Mutating a minibinder against a dioxygenase ferredoxin

The target is the ferredoxin subunit of ethylbenzene dioxygenase from Pseudomonadota.

Target sequence: MNELIKVCATGDVAGDMTALEIQGFPPLAAFNVDGRIYITSNVCTHNTALLTDGYFENDIVECPLHGGTFNVCTGKALSFPCEIALQTYEVVVQDGAVFVRAPADASCPKKTA

Starting binder sequence: SPTKKEIAREMARMIREMVREAREERLSERDVEKLRKQAERYREKLKRKLEEGSFSEEEIERILEKFRSILEENLEYYIELSRRRQ

Structure prediction before any mutation:
Amino acid sequence: MNELIKVCATGDVAGDMTALEIQGFPPLAAFNVDGRIYITSNVCTHNTALLTDGYFENDIVECPLHGGTFNVCTGKALSFPCEIALQTYEVVVQDGAVFVRAPADASCPKKTA
Amino acid sequence: SPTKKEIAREMARMIREMVREAREERLSERDVEKLRKQAERYREKLKRKLEEGSFSEEEIERILEKFRSILEENLEYYIELSRRRQ
């Protein structure tokens, strides 16, 4: 299994959603659904808009451009014009910290000196 | 005074409302004019709310420009979509 990478504290996602900028990952979004934290790509699959700029309620996020919706727990596109699912990530919550498992085939993140 | 999160939620609510109005099956020239005026009113309301808070002028300008851009992109998209339905 690939390494777990800390991405935020649980308090950072209490009751809503937040954008995460983590080196080695595309833009990510964290969502709180009834105390459970889910992490997906933050980029709408219909347009390059950020989902965290949109509307989130319960387990559904609405993209701010053109109004397509997704289930944040599964990544499934739910309504026009979105058709392609969001990338989702394995989440582990431990000791008040939120972690994601790095993708199995990802090369090491590049570091600049 | 309003926080950054409260502003983001208000922006999201306004965007969602405009998108839902713009999705109507047909957009007449009058409907488009109404939507453009509504977008202008939303921008002014957001500006006043930002001025009540502790935001710098640079932050206010950046937020208002982002908001304007999102509203315009949505409107243009649904105008084009409505044209195709005719």
């Amino acid at each position: 299994m690939n390494e777990l990478i800390k991405v935020c504290a649980t308090g950072d996602v209490a009751g809503d959603m937040t954008a995460l900028e983590i080196q080695g990952f595309p833009p990510l979004a964290a969502f709180n659904v009834d105390g459970r934290i889910y992490i997906t790509s933050n980029v709408c699959t219909h347009n390059t808009a950020l989902l965290t700029d949109g509307y989130f309620e319960n387990d559904i996020v609405e993209c701010p451009l053109h109004g397509g919706t997704f289930n944040v727990c599964t990544g499934k596109a739910l309504s026009f014009p979105c058709e392609i699912a969001l990338q989702t990530y394995e989440v582990v919550v431990q000791d008040g910290a939120v972690f994601v498992r790095a993708p199995a085939d990802a090369s090491c993140p590049k570091k600049t000196a | 005074s309003p926080t950054k999160k409260e502003i983001a939620r208000e922006m999201a609510r306004m965007i969602r409302e405009m998108v839902r109005e713009a999705r109507e099956e047909r957009l007449s020239e009058r409907d488009v004019e109404k939507l453009r005026k509504q977008a202008e009113r939303y921008r002014e309301k957001l500006k006043r709310k930002l001025e009540e808070g502790s935001f710098s002028e640079e932050e206010i300008e950046r937020i208002l420009e982002k908001f304007r851009s999102i509203l315009e992109e949505n409107l243009e998209y649904y105008i084009e979509l409505s044209r195709r339905r005719q």

All structures and binding effects described here are computed rather than measured.

The first mutant carries V19I, in helix 1 of the binder, and is predicted to be a better binder. Val19 only grazes the target's His66 and Gly67, whereas isoleucine, one carbon larger, rests against both. The added reach probably fills a small gap, although the binder's Tyr78 loses its packing against His66. V19I is carried forward.

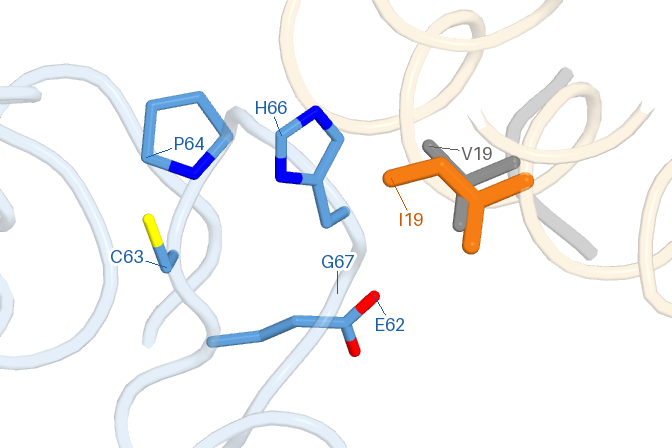
V19I beside target Pro64, His66 and Gly67, with the old side chain in gray, the new one in orange and target residues in blue. In every panel, a dashed line is a polar contact in that particular model; a bond that most other predictions lack is treated as absent in the text.

If E73D, in helix 3, is tested, it is expected to come out far behind the running best. The binder's Glu73 lies against the target's Leu65, and with aspartate no reliable complex emerges. The charge is unchanged, so the shorter reach may be what matters in this background. Glu73 stays.

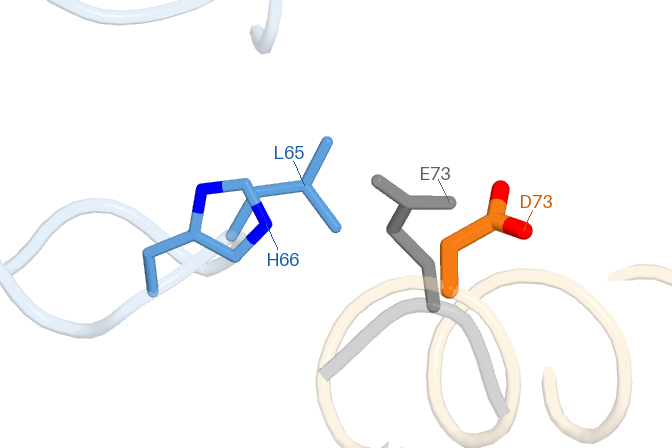
E73D overlaid on the earlier design's pose, near target Leu65 and His66.

The predicted affinity of the N74W mutant seems far lower than that of the running best. Asn74, in binder helix 3, hydrogen-bonds to the backbone of the target's Pro64 and His66. Tryptophan leaves the binder without a convincing placement, plausibly because its bulky ring cannot reproduce the bonding of a small amide. The mutation is dropped.

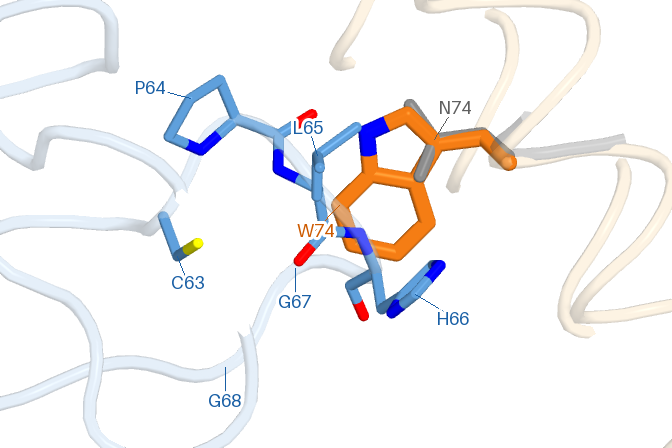
N74W overlaid on the earlier pose, along the target stretch from Cys63 to Gly68.

The binder bearing R16H is predicted to stick to the target better than the running best. Arg16, in helix 1, lies against the target's strand residues Tyr55 and Glu62 and forms a salt bridge with the latter. Histidine keeps the packing and replaces the salt bridge with a hydrogen bond, so a compact polar ring may fit here better than a long charged chain. Elsewhere, binder Ile19 loses its packing with target His66, and binder Arg23 its bond to the backbone of target Phe80. R16H joins V19I.

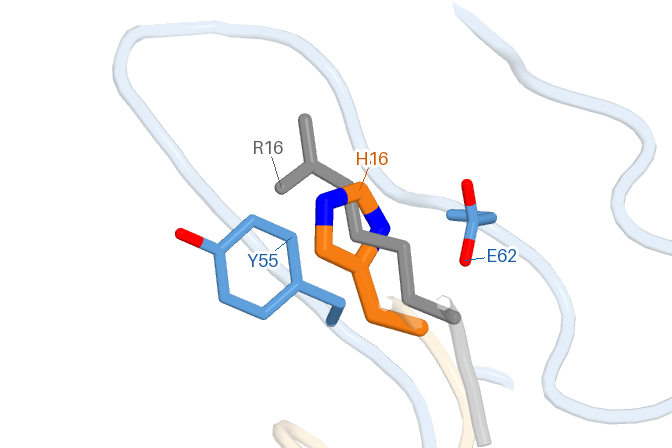
R16H beside target Tyr55 and Glu62.

In silico, the affinity of a mutant combining I15S, I70V, N74D and Y78L declines sharply relative to the running best. Beforehand, Ile15 in binder helix 1 touches target Pro64, and Ile70 in helix 3 touches target Leu65, while the binder's Asn74 and Tyr78 bond to the backbone of that same loop. The mutations shrink the nonpolar contacts and remove hydrogen-bond donors, and no clear binding mode remains. The blame cannot be assigned to any one of them, and none is kept.

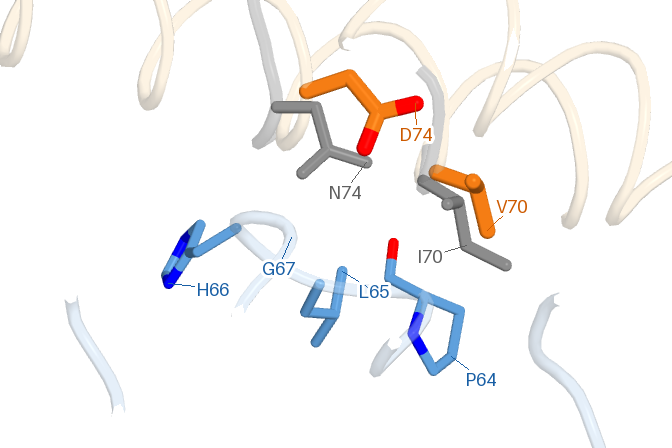
N74D and I70V overlaid on the earlier pose, near target Pro64, Leu65, His66 and Gly67.

Next comes A12G, in helix 1: by prediction, a much worse binder. The methyl group of Ala12 sits against the target's Gly54, and without it the binder has no dependable placement. Glycine also tends to loosen a helix, and either effect could matter in this sequence context. Ala12 stays.

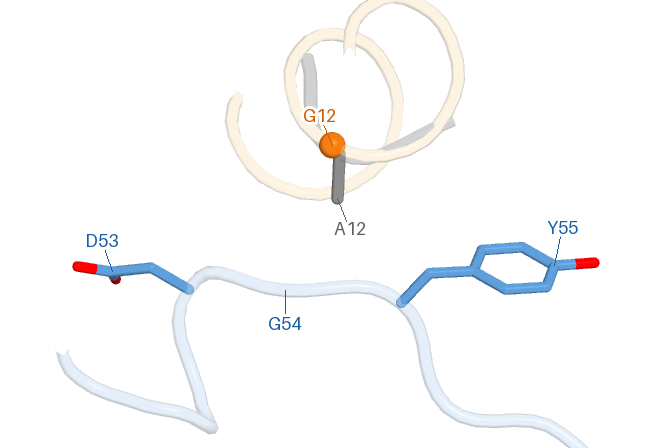
A12G overlaid on the earlier pose, near target Asp53, Gly54 and Tyr55.

Put to the test, N74T is expected to fall well behind the running best. Threonine is polar, but it is shorter than asparagine and branches close to the main chain. It probably cannot reach the backbone of target Pro64 and His66 as the binder's Asn74 does, and the modelled complex becomes uncertain. The mutation is discarded.

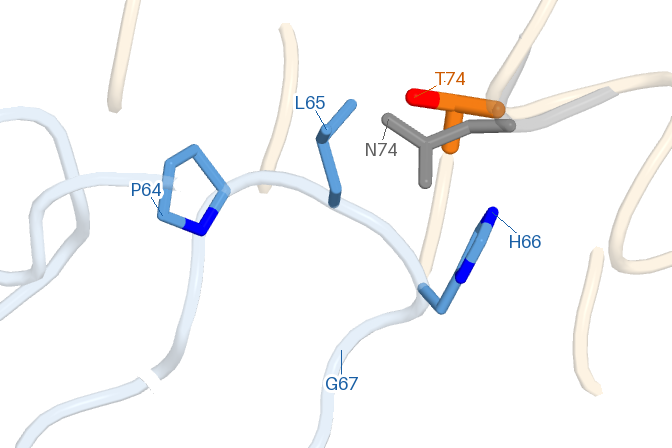
N74T overlaid on the earlier pose, near target Pro64, Leu65, His66 and Gly67.

Compared with the running best, the A12I mutant appears to have much lower computed affinity. Where alanine fits against target Gly54, isoleucine brings a large branched group, and no trustworthy arrangement results. The binder's helix likely passes too close to the target here to admit that bulk. Alanine is retained.

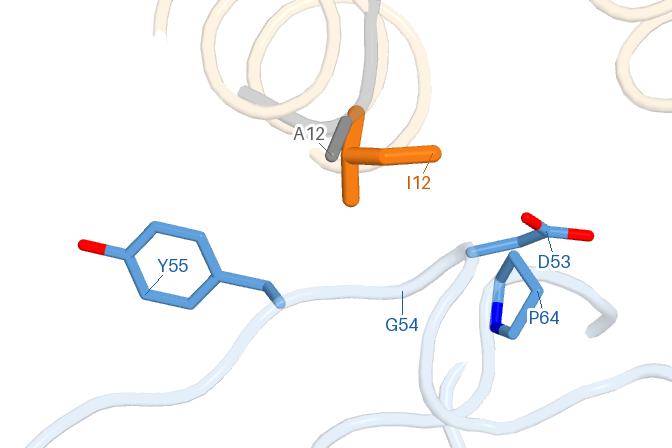
A12I beside target Asp53, Gly54, Tyr55 and Pro64.

With R9F, the binder is predicted to hold the target far less well than the running best does. Arg9, in helix 1, forms a salt bridge with the target's loop residue Asp16. Phenylalanine offers a carboxylate neither a positive charge nor a hydrogen-bond donor, which may explain why this mutant finds no definite position. Arg9 remains.

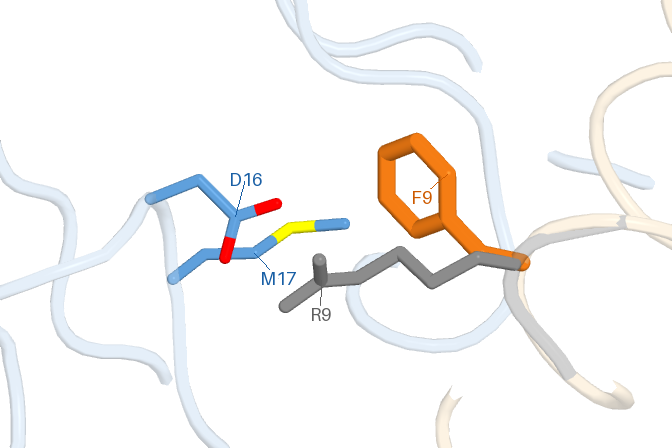
R9F overlaid on the earlier pose, near target Asp16 and Met17.

The computed affinity of the K66F mutant drops far below that of the running best. Lys66, in binder helix 3, only brushes the target's Asp53, yet its replacement leaves the complex poorly defined. So light a contact does not explain the size of the loss, though longer-range attraction between the charges may contribute. The lysine is kept.

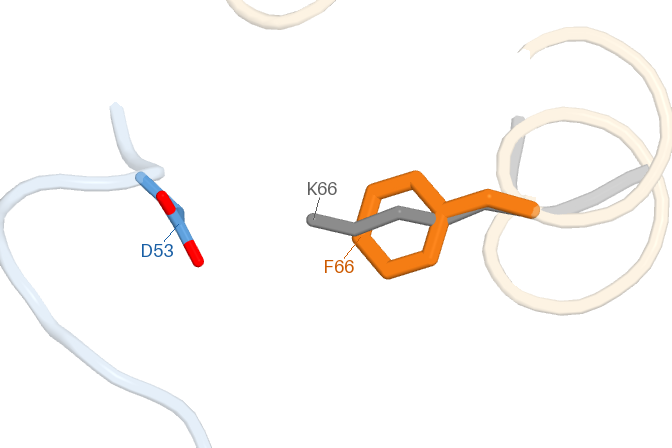
K66F overlaid on the earlier pose, near target Asp53.

R23E, in the loop after helix 1, is modelled as a much worse binder. Arg23 donates a hydrogen bond to the backbone of target Gly67. Glutamate is shorter, oppositely charged and unable to donate to a carbonyl oxygen, a likely reason that no credible complex is found. The mutation is set aside.

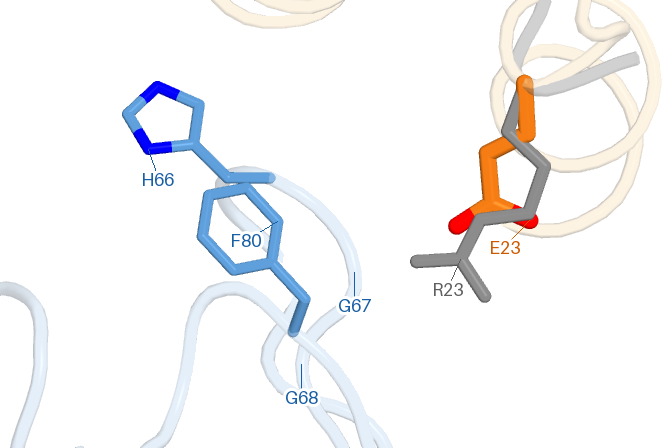
R23E overlaid on the earlier pose, near target His66, Gly67, Gly68 and Phe80.

If Y78L is tested alone, it is predicted to trail the running best by a wide margin. In the running best, Tyr78 of helix 3 both leans on target His66 and hydrogen-bonds to its backbone. Leucine has neither the flat ring nor the hydroxyl, and the binder's placement becomes unreliable. This mutant alone cannot show which loss matters, and it is not kept.

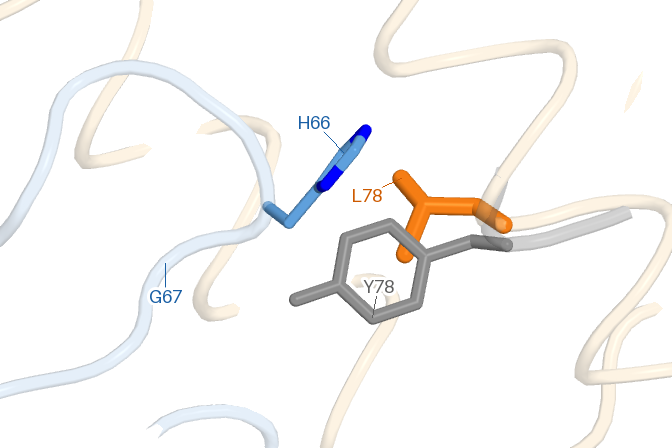
Y78L overlaid on the earlier pose, near target His66 and Gly67.

The modelled affinity of N74H looks far lower than that of the running best. Histidine can donate and accept hydrogen bonds, yet like tryptophan and threonine it yields no settled complex. The backbone of target Pro64 and His66 apparently calls for the particular size and geometry of asparagine, which the binder retains.

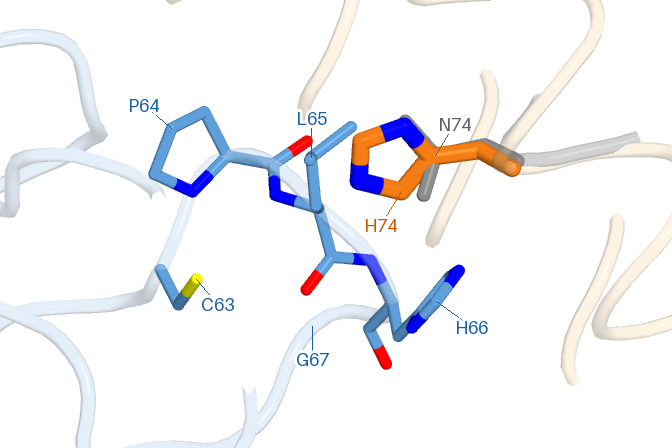
N74H overlaid on the earlier pose, along the target stretch from Cys63 to Gly67.

The binder carrying H16Y is expected to stick much more weakly than the running best. His16 nestles against target Tyr55 and Glu62 and hydrogen-bonds to the glutamate, while the tyrosine mutant cannot be placed with confidence. Tyrosine is also aromatic and polar, but its hydroxyl lies farther out and may overshoot Glu62. His16 stays.

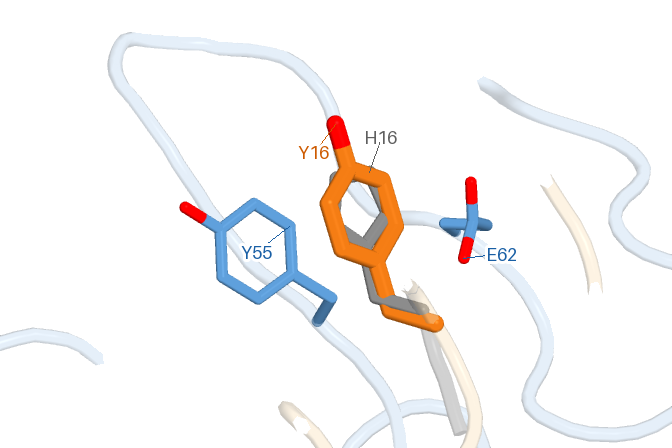
H16Y overlaid on the earlier pose, near target Tyr55 and Glu62.

In silico, the affinity of the Y78F mutant improves over the running best. Phenylalanine gives up the hydrogen bond to the backbone of target His66 but still lies against that residue. Elsewhere, the binder's Arg9 gains packing with target Met17 and a bond to its backbone. Taken with Y78L, this suggests that the aromatic ring is the useful part of residue 78 and the hydroxyl is dispensable. Y78F is carried forward.

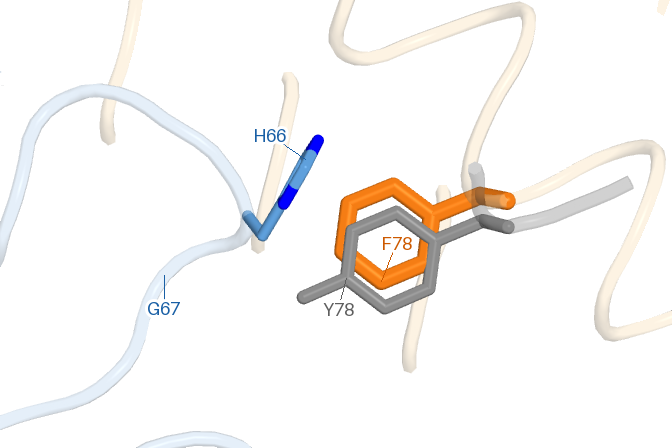
Y78F beside target His66 and Gly67.

A12G, K47R, E73D and Y77F together make what is predicted to be a better binder. In binder helix 3, Tyr77 packs only against target His66, whereas Phe77 also meets target Phe80 and Pro81, nonpolar partners suited to a ring without a hydroxyl. Asp73 keeps the glutamate's contact with target Leu65 and its hydrogen bond to His66. Gly12 trades alanine's packing against target Gly54 for a light touch along Asp53 to Tyr55, and residue 47, in helix 2, makes no lasting target contact in either form.

Y77F is a tempting explanation, but no mutant isolates it. A12G and E73D each did badly alone in earlier designs, so their effects seem to depend on the surrounding sequence. All four mutations are kept.

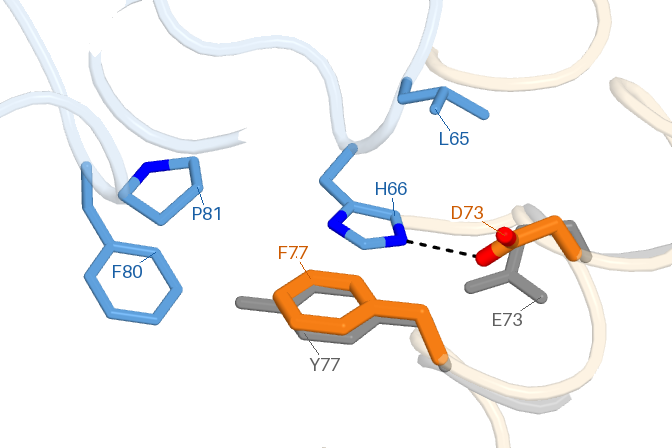
Y77F and E73D beside target Leu65, His66, Phe80 and Pro81.

If I19Q, D73E, N74H and F77V are tested together, the mutant is expected to land far behind the running best. It has no well-defined bound position. Glutamine puts a polar group where binder Ile19 meets target Gly67, and valine removes the ring that spans target His66, Phe80 and Pro81. D73E restores a residue that earlier designs accommodated. N74H replaces the amide that bonds to the target backbone and was damaging alone, so it may be enough to explain the loss, though the others could contribute. None is adopted.

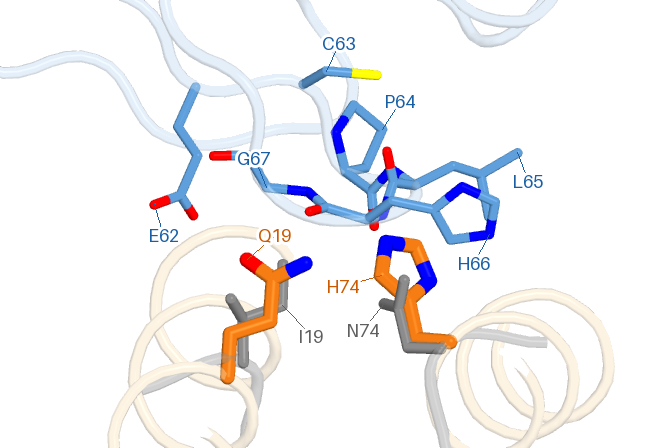
N74H and I19Q overlaid on the earlier pose, along the target stretch from Glu62 to Gly67.

The best design overall carries A12G, R16H, V19I, K47R, E73D, Y77F and Y78F. It is predicted to bind far better than the starting design, and its interface is modelled with confidence.

Final binder sequence: SPTKKEIAREMGRMIHEMIREAREERLSERDVEKLRKQAERYREKLRRKLEEGSFSEEEIERILEKFRSILEDNLEFFIELSRRRQ

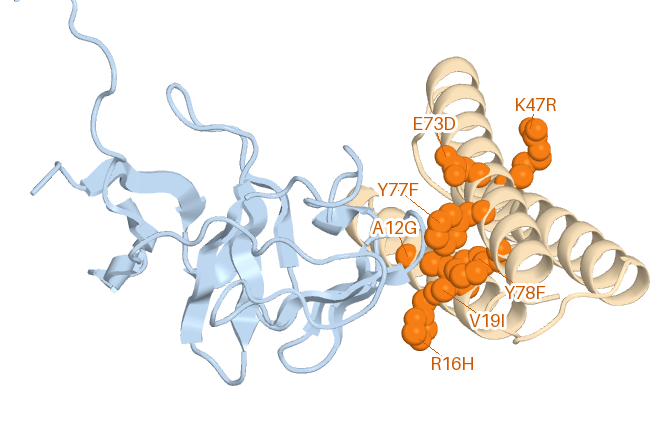
The whole final complex, with the target in pale blue, the binder in pale orange and the side chains that differ from the start as orange spheres.

The predictions favor a binder that surrounds the target's Pro64 to Gly67 segment with backbone hydrogen bonds and nonpolar packing. On the binder, Asn74 and Arg23 supply those bonds, while isoleucines at 15, 19 and 70 supply packing. Phenylalanines at 77 and 78 cover target His66, and the binder's Phe77 and Leu81 extend the patch to target Phe80. Beside this core, a compact histidine at 16 suits target Tyr55 and Glu62. Positive side chains are favored opposite the target's aspartates, with binder Lys5 and Arg9 facing Asp16 and binder Lys66 facing Asp53.

The predictions disfavor replacing the binder's Asn74, reversing the charge at 23, or exchanging the charges at 9 and 66 for phenylalanine. They also weigh against bulk at 12, tyrosine at 16 and loss of the ring at 78. Glycine at 12 and aspartate at 73 fare well only in combination with other mutations, so each needs to be judged in the sequence that will carry it.